# Substitutions in a nanobody designed against a ThiamineS protein

The target is a ThiamineS protein from Methanosarcinales.

Target sequence: MDMNRKNDITVDVKIVPDDNSEQSVNIEKGATYEDLLKKLDINEESVIVLNDGNATPIDGVIESGKIQVLKITSGG

Starting nanobody, numbered sequentially and not by an antibody scheme: EVQLVESGGGVVQPGGSLRLSCVASRITLSRHVNAWYRQTPGNQRDWLATITPDGITVYADSVKGRFTVSRDNAKNTVYLQMNSLRPEDTALYYCRDLDDDYWGQGTLVTVSS

Predicted starting complex, target first:
């Protein structure tokens, strides 16, 4: 009998344009980008999520593309 | 070998304009997130502007309204249009590919009366 395993996935995330922001996050399969932002303690109103460089709605299910979190400006 | 090459720097009077170019080889910039930075002696590189593959742009407050980042996909080139230049904009300017973390060698901008 196969055990009921939690279907966690590992996603790699880079927060741009920050340096040294690459991290791996364990999250449940079927999670949304909004769920990812909450796990990272990122205010969803302060960022745009990019999937393979293209903006994606945060209520979308996480796909296989490269994930970048783009900070919306806050002073230079 | 991947290369990013900046050009267009020079000496300009306060209030003047310059357009910087960053030409890439061996990567396709239009599929990557690209950014401009600048550096003054003794300081870290400061982020200025970002452009995404689908054309979203974000600016640091210090340059917002004066600088515009853009891209010409046919030329594999990212630009930084700098207007209303000030002496404090004097710096070495770098482009960066944020996907793969490549840097150019920089182009010098001097704003002086």
């Amino acid at each position: 009998m196969d055990m009921n395993r939690k279907n966690d996935i590992t996603v790699d995330v880079k927060i741009v344009p920050d340096d040294n922001s690459e991290q791996s996050v364990n999250i449940e399969k079927g999670a949304t980008y909004e769920d990812l932002l909450k796990k990272l303690d990122i205010n969803e109103e302060s960022v745009i999520v990019l999937n393979d460089g293209n903006a994606t709605p945060i209520d979308g299910v996480i796909e296989s593309g490269k994930i970048q979190v783009l900070k919306i400006t806050s002073g230079g | 070998e991947v290369q990013l090459v900046e050009s267009g720097g020079g000496v300009v009077q306060p209030g003047g304009s310059l357009r910087l170019s960053c030409v890439a080889s061996r990567i396709t910039l239009s599929r990557h997130v690209n950014a401009w930075y600048r550096q003054t002696p003794g300081n870290q590189r400061d982020w200025l502007a970002t452009i995404t593959p689908d054309g979203i742009t974000v600016y640091a407050d210090s340059v917002k309204g004066r600088f515009t980042v853009s891209r010409d996909n046919a030329k594999n080139t990212v630009y930084l249009q700098m207007n209303s230049l000030r002496p404090e904009d004097t710096a070495l300017y770098y482009c960066r590919d944020l996907d793969d973390d490549y840097w150019g060698q920089g182009t010098l901008v001097t704003v002086s009366s």

All structures and binding effects described here are predicted by computation, not measured.

## Trial 1. V58G, R96Y and D99V

Together, V58G, R96Y and D99V are predicted to weaken binding greatly. In the parent, here the starting nanobody, CDR2 Val58 rests against target Leu70 and Ile72, while CDR3 Arg96 and Asp99 form salt bridges with target Asp19 and Lys66, respectively. The changes remove a hydrophobic side chain and both charges. The variant has no reliable pose, and no single change can be blamed. The parent is kept.

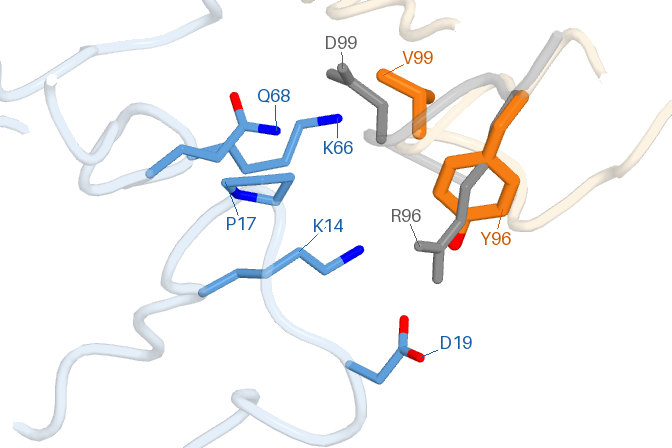
D99V and R96Y overlaid on the parent's pose, with old side chains in gray, new ones in orange, and target residues including Asp19, Lys66 and Gln68 in blue. Throughout, dashed lines are the polar contacts of just the one model drawn; the discussion ignores those that don't recur across predictions.

## Trial 2. T52I

T52I, in CDR2, is strongly disfavored by the calculation and is dropped. Isoleucine touches target Leu50 as threonine does, but binder Ile56 leaves target Ile48, and binder Asp99 loses its hydrogen bond to target Gln68. The larger side chain may disturb the surrounding fit.

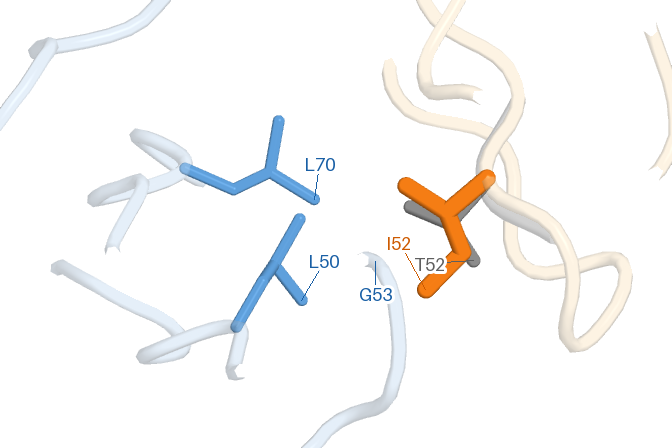
T52I beside target Leu50, Gly53 and Leu70.

## Trial 3. D54N

Predicted affinity decreases sharply with D54N, so the parent stays. Its CDR2 Asp54 lies against target Asn54 and hydrogen-bonds to the backbone of target Ala55. Asparagine is similar in size but neutral, suggesting a role for the charge, although the variant's placement is too uncertain to check.

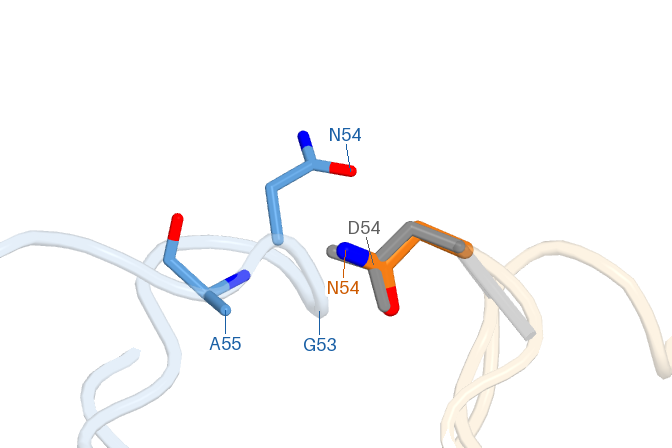
D54N near target Gly53, Asn54 and Ala55.

## Trial 4. R31V, T50N and R96G

The combination of R31V, T50N and R96G is predicted to diminish binding severely and is discarded. In the parent, CDR1 Arg31 only grazes target Asp52, CDR2 Thr50 meets target Leu70, and Arg96 pairs with target Asp19. Losing that pair or placing an amide beside leucine could be costly, but no dependable pose emerges and the effects cannot be separated.

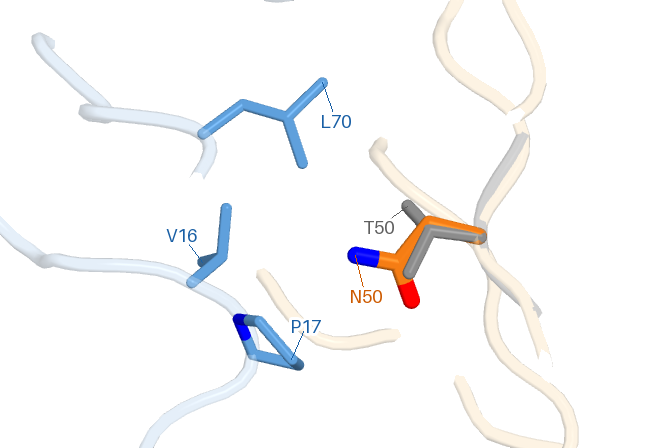
T50N overlaid on the parent's pose, with target Val16, Pro17 and Leu70.

## Trial 5. L98F

L98F, in CDR3, is predicted to strengthen binding. Leucine contacts target Val16 and Pro17. Phenylalanine keeps the backbone hydrogen bond to target Lys14 and extends the packing across target Lys14 through Asp18, plausibly because its broad ring covers more of this strand and the following loop. This variant becomes the parent.

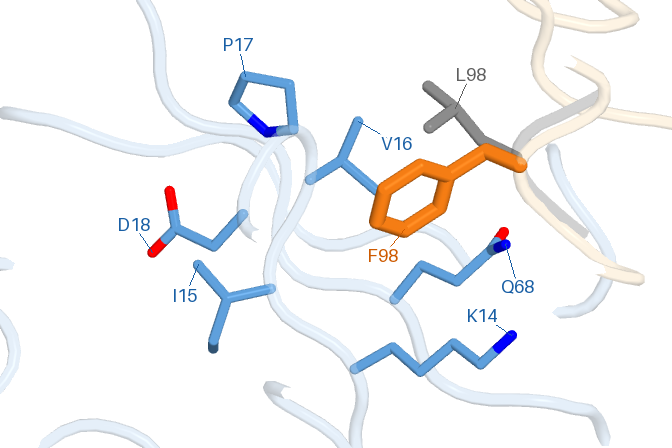
L98F alongside target Lys14 through Asp18.

## Trial 6. R96N

The calculation strongly disfavors R96N, which is not retained. Binder Arg96 hydrogen-bonds to the backbone of target Pro17 and forms a salt bridge with target Asp19. Asparagine makes no lasting contact, probably because it lacks both the reach and the charge.

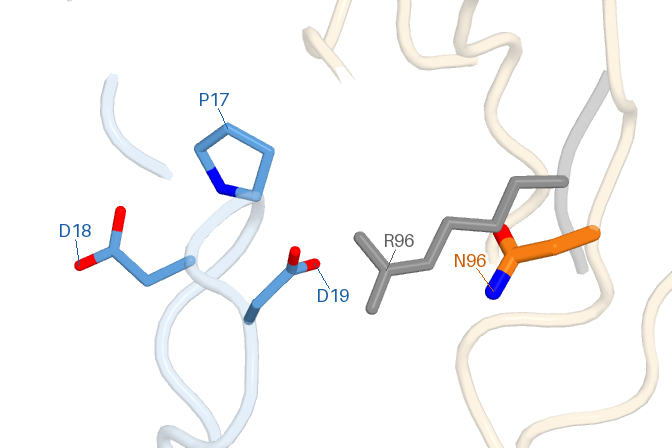
R96N near target Pro17, Asp18 and Asp19.

## Trial 7. F98W

With F98W, predicted affinity decreases greatly, and the parent keeps Phe98. Tryptophan still covers target Lys14 through Pro17, but loses the contact with target Asp18 and the backbone hydrogen bond to Lys14. Its double ring may be too bulky to let the binder's backbone sit as before.

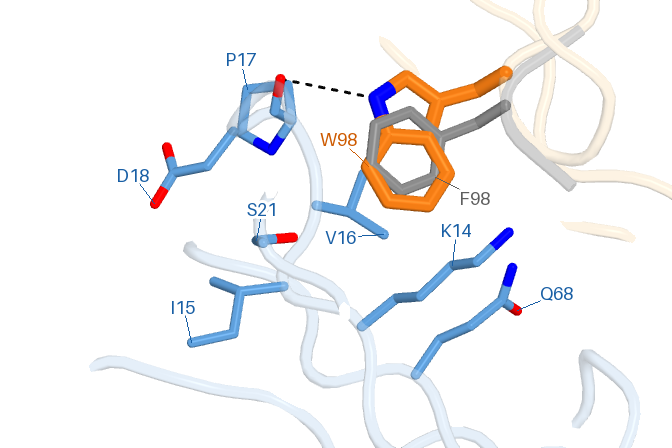
F98W with target Lys14 through Asp18, Ser21 and Gln68.

## Trial 8. R96M

R96M is predicted to weaken binding substantially and is rejected. Methionine is long but uncharged, and replaces neither of arginine's polar contacts. Binder Phe98 also loses packing against target Lys14 and Ile15, as does binder Ile56 against target Ile48. A new salt bridge between binder Asp101 and target Lys14 apparently cannot compensate.

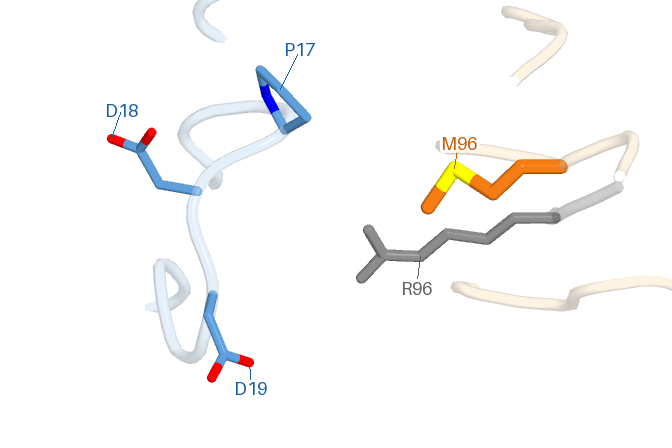
R96M beside target Pro17, Asp18 and Asp19.

## Trial 9. P53V

P53V, in CDR2, is predicted to boost binding. Proline simply rests against target Gly53, whereas valine also reaches target Asn54 and forms a backbone-to-backbone hydrogen bond with Gly53. Valine has the backbone NH that proline lacks, a likely source of the gain. Binder Asp101 also pairs with target Lys14. The change is carried forward with Phe98.

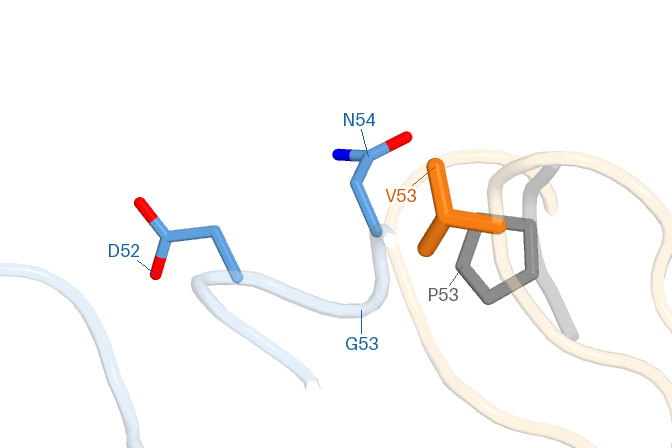
P53V at target Asp52, Gly53 and Asn54.

## Trial 10. V53E

Predicted affinity decreases steeply with V53E, and valine is kept. The variant cannot be placed with confidence, so the fate of valine's contacts with target Gly53 and Asn54 is unknown. Glutamate has a backbone NH too, but its charge may be unwelcome near target Asp52.

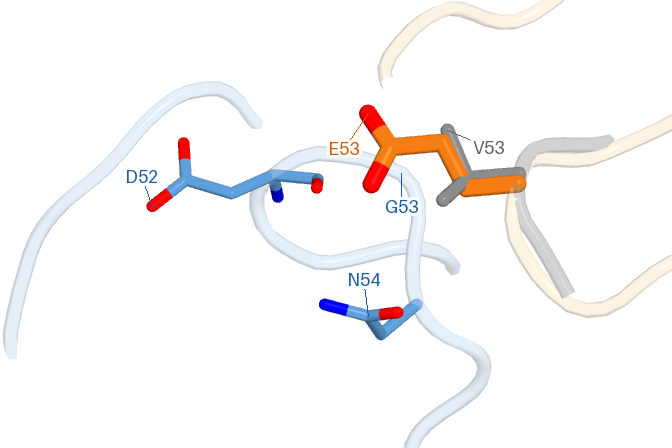
V53E near target Asp52, Gly53 and Asn54.

## Trial 11. R31K, V58P and D99Y

R31K, V58P and D99Y are heavily disfavored as a set, leaving the parent unchanged. Binder Tyr99 only brushes target Lys14 and Gln68, giving up aspartate's hydrogen bonds to both and its salt bridge to target Lys66. Binder Pro58 meets target Ile48 in place of Leu70 and Ile72, and binder Lys31 has no stable partner. The nanobody shifts, and its framework Tyr37 loses a hydrogen bond to target Pro17. Any of these losses could contribute.

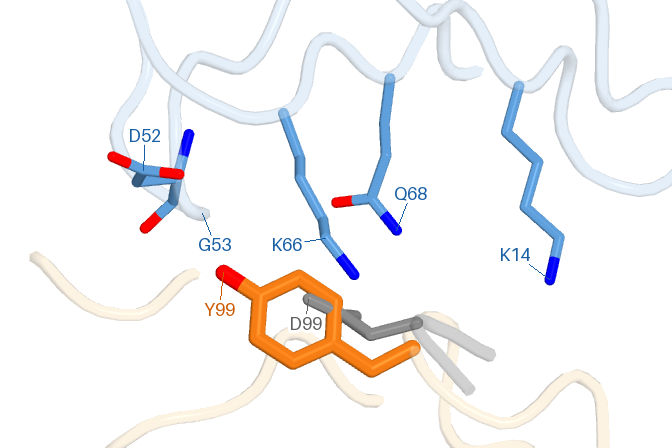
D99Y with target Lys14, Lys66 and Gln68.

## Trial 12. F98L

The reversion F98L leaves predicted affinity essentially unchanged, and the parent retains Phe98. Leucine preserves the backbone hydrogen bond to target Lys14, although packing shrinks from target Lys14 through Pro17 to Val16 alone. The contacts do not explain why phenylalanine's earlier advantage fades once the binder carries Val53.

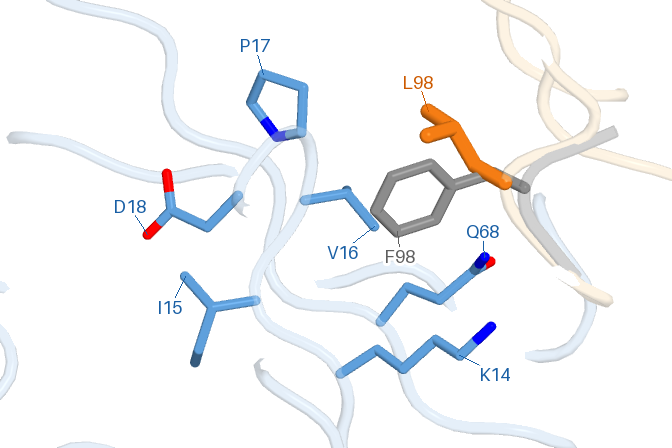
F98L alongside target Lys14 through Asp18.

## Trial 13. V53I, I56R and F98L

Combining V53I, I56R and F98L is predicted to diminish binding greatly, and the set is dropped. In a shifted pose, binder Ile53 keeps its hydrogen bond to target Gly53 but loses target Asn54. Binder Arg56 trades isoleucine's packing against target Ile48 for a glancing contact with target Ala55. Binder Leu98 again packs only against target Val16. Because F98L alone is neutral, one or both CDR2 changes are the likelier cause.

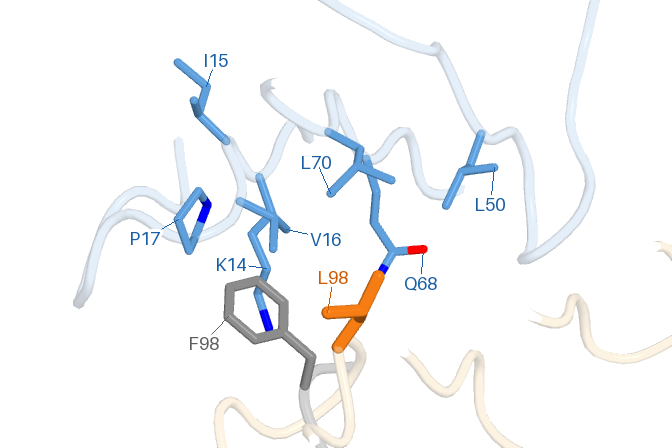
F98L with target Lys14 through Pro17 and Gln68.

## Trial 14. T28D, T50V and F98L

Predicted affinity increases with T28D, T50V and F98L, and all three enter the parent. Binder Thr50 only skims target Val16, Pro17 and Leu70, whereas valine, with a methyl replacing the hydroxyl, settles against Pro17 and Leu70. Binder Leu98 covers less than phenylalanine but adds a backbone hydrogen bond to target Asn20. CDR1 position 28 makes no steady contact before or after.

Elsewhere, binder Val33 gains target Leu50, binder Arg96 exchanges its Asp19 salt bridge for contact with target Asn20, and binder Asp101 and Ile56 part from target Lys14 and Ile48. Better nonpolar packing at binder position 50 is a plausible explanation, but no variant isolates it.

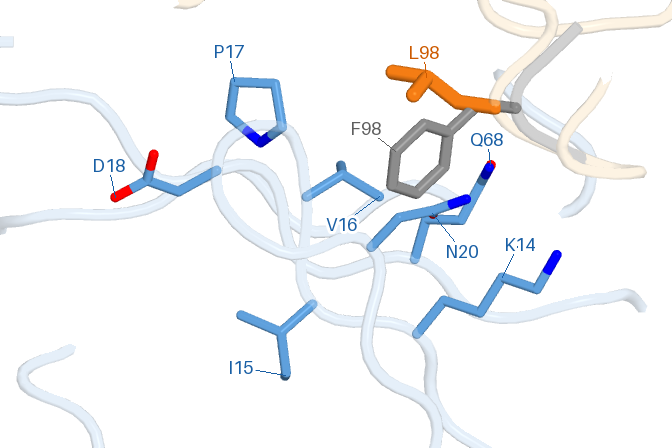
F98L with target Lys14, Val16, Pro17 and Asn20.

## Trial 15. Y59F, D99E and D101N

The calculation disfavors Y59F, D99E and D101N together, so the parent stands. Binder Glu99 keeps the hydrogen bonds to target Lys14 and Gln68 but loses the salt bridge to target Lys66, perhaps because its extra length misplaces the carboxylate. Binder Asn101 preserves aspartate's bond to target Asn20, while binder Leu98 loses its own. Binder position 59 has no steady contact in either form.

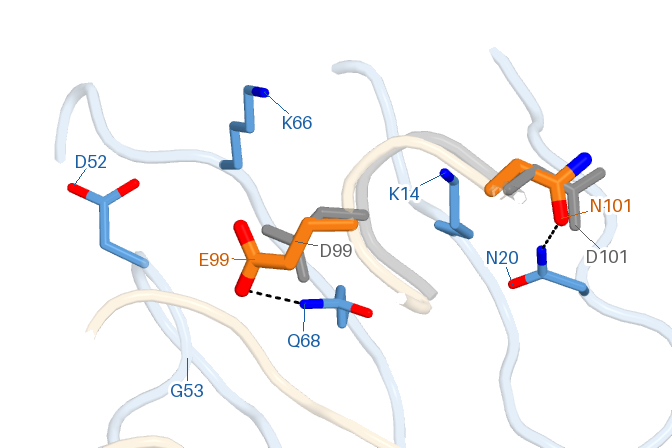
D99E and D101N with target Lys14, Asn20, Lys66 and Gln68.

## Trial 16. D54N, R96G and D99Q

D54N, R96G and D99Q are jointly predicted to weaken binding severely and are not adopted. Binder Asn54 retains aspartate's contacts, but binder Gly96 loses target Asn20, and binder Gln99 makes only faint contacts in place of aspartate's bonds to target Lys14, Lys66 and Gln68. The visible losses center on CDR3, though all three changes may contribute.

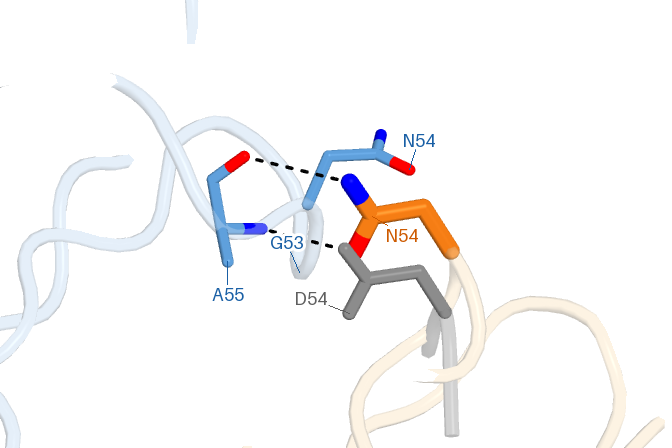
D54N beside target Gly53, Asn54 and Ala55.

## Trial 17. V53P

The reversion V53P is predicted to diminish binding sharply, so valine stays. Proline still touches target Gly53 but forfeits the backbone hydrogen bond and the contact with target Asn54. Binder Asp99 also loses its bond to target Gln68. This mirrors trial 9 and supports a role for the backbone NH.

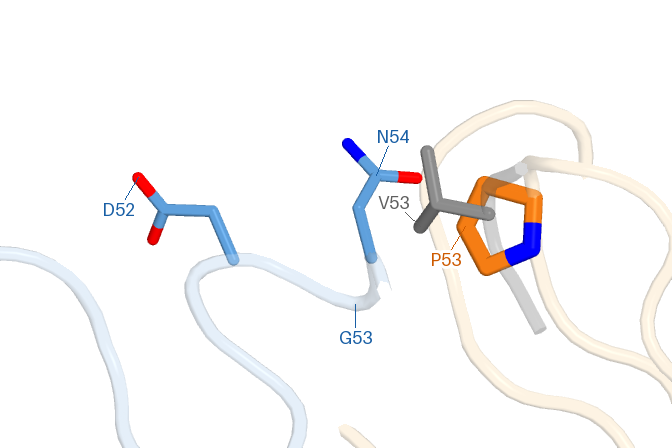
V53P at target Asp52, Gly53 and Asn54.

## Trial 18. D54N

On the current parent, D54N alone decreases predicted affinity and is set aside. Like aspartate, the new residue contacts target Asn54 and bonds to the backbone of target Ala55, so local contacts do not explain the result. Further away, binder Val33 gains target Gly53, while binder Asp99 loses its hydrogen bond to target Gln68, hinting at an indirect effect.

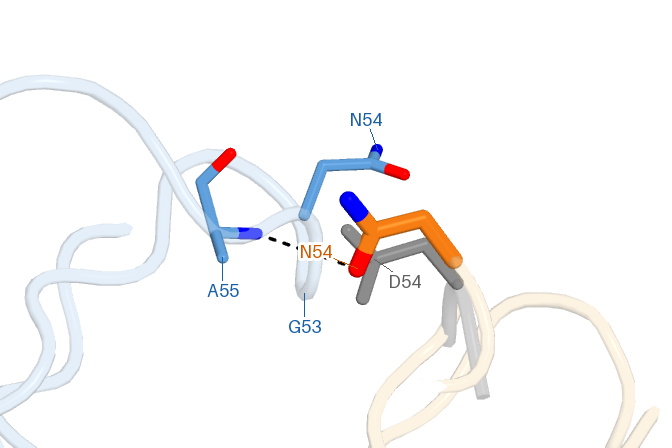
D54N with target Gly53, Asn54 and Ala55.

## The best design and what the predictions favor

The best design comes from trial 14 and has much higher predicted affinity than the start. It carries T28D, T50V and P53V, with position 98 back at leucine.

Final sequence: EVQLVESGGGVVQPGGSLRLSCVASRIDLSRHVNAWYRQTPGNQRDWLAVITVDGITVYADSVKGRFTVSRDNAKNTVYLQMNSLRPEDTALYYCRDLDDDYWGQGTLVTVSS

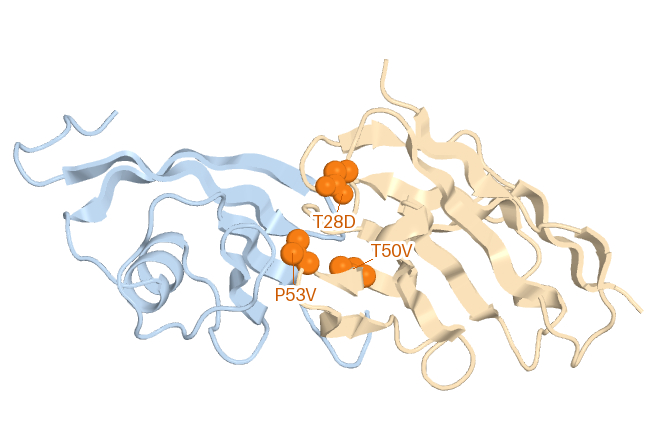
The whole final complex, with the target in pale blue, the binder in pale orange, and side chains that differ from the start as orange spheres.

In CDR2, the predictions favor compact side chains against the target's nonpolar surface: Val50 on target Pro17 and Leu70, Thr52 on target Leu50, and Val58 on target Leu70 and Ile72. Against the target's Gly53 to Ala55 loop, they favor binder Val53, with its free backbone NH, followed by aspartate. Framework Tyr37 and Trp47, never varied, hold target Pro17.

In CDR3, they favor leucine or phenylalanine at position 98 and the short, acidic Asp99 for target Lys14, Lys66 and Gln68. Arginine is preferred at position 96, although its salt bridge is absent from the best design. The evidence for binder positions 50, 58 and 99 comes only from combined changes.

The calculations argue against extra bulk in the binder as Ile52 or Trp98, against proline or glutamate at position 53, and against removing the charge at position 54 or 96.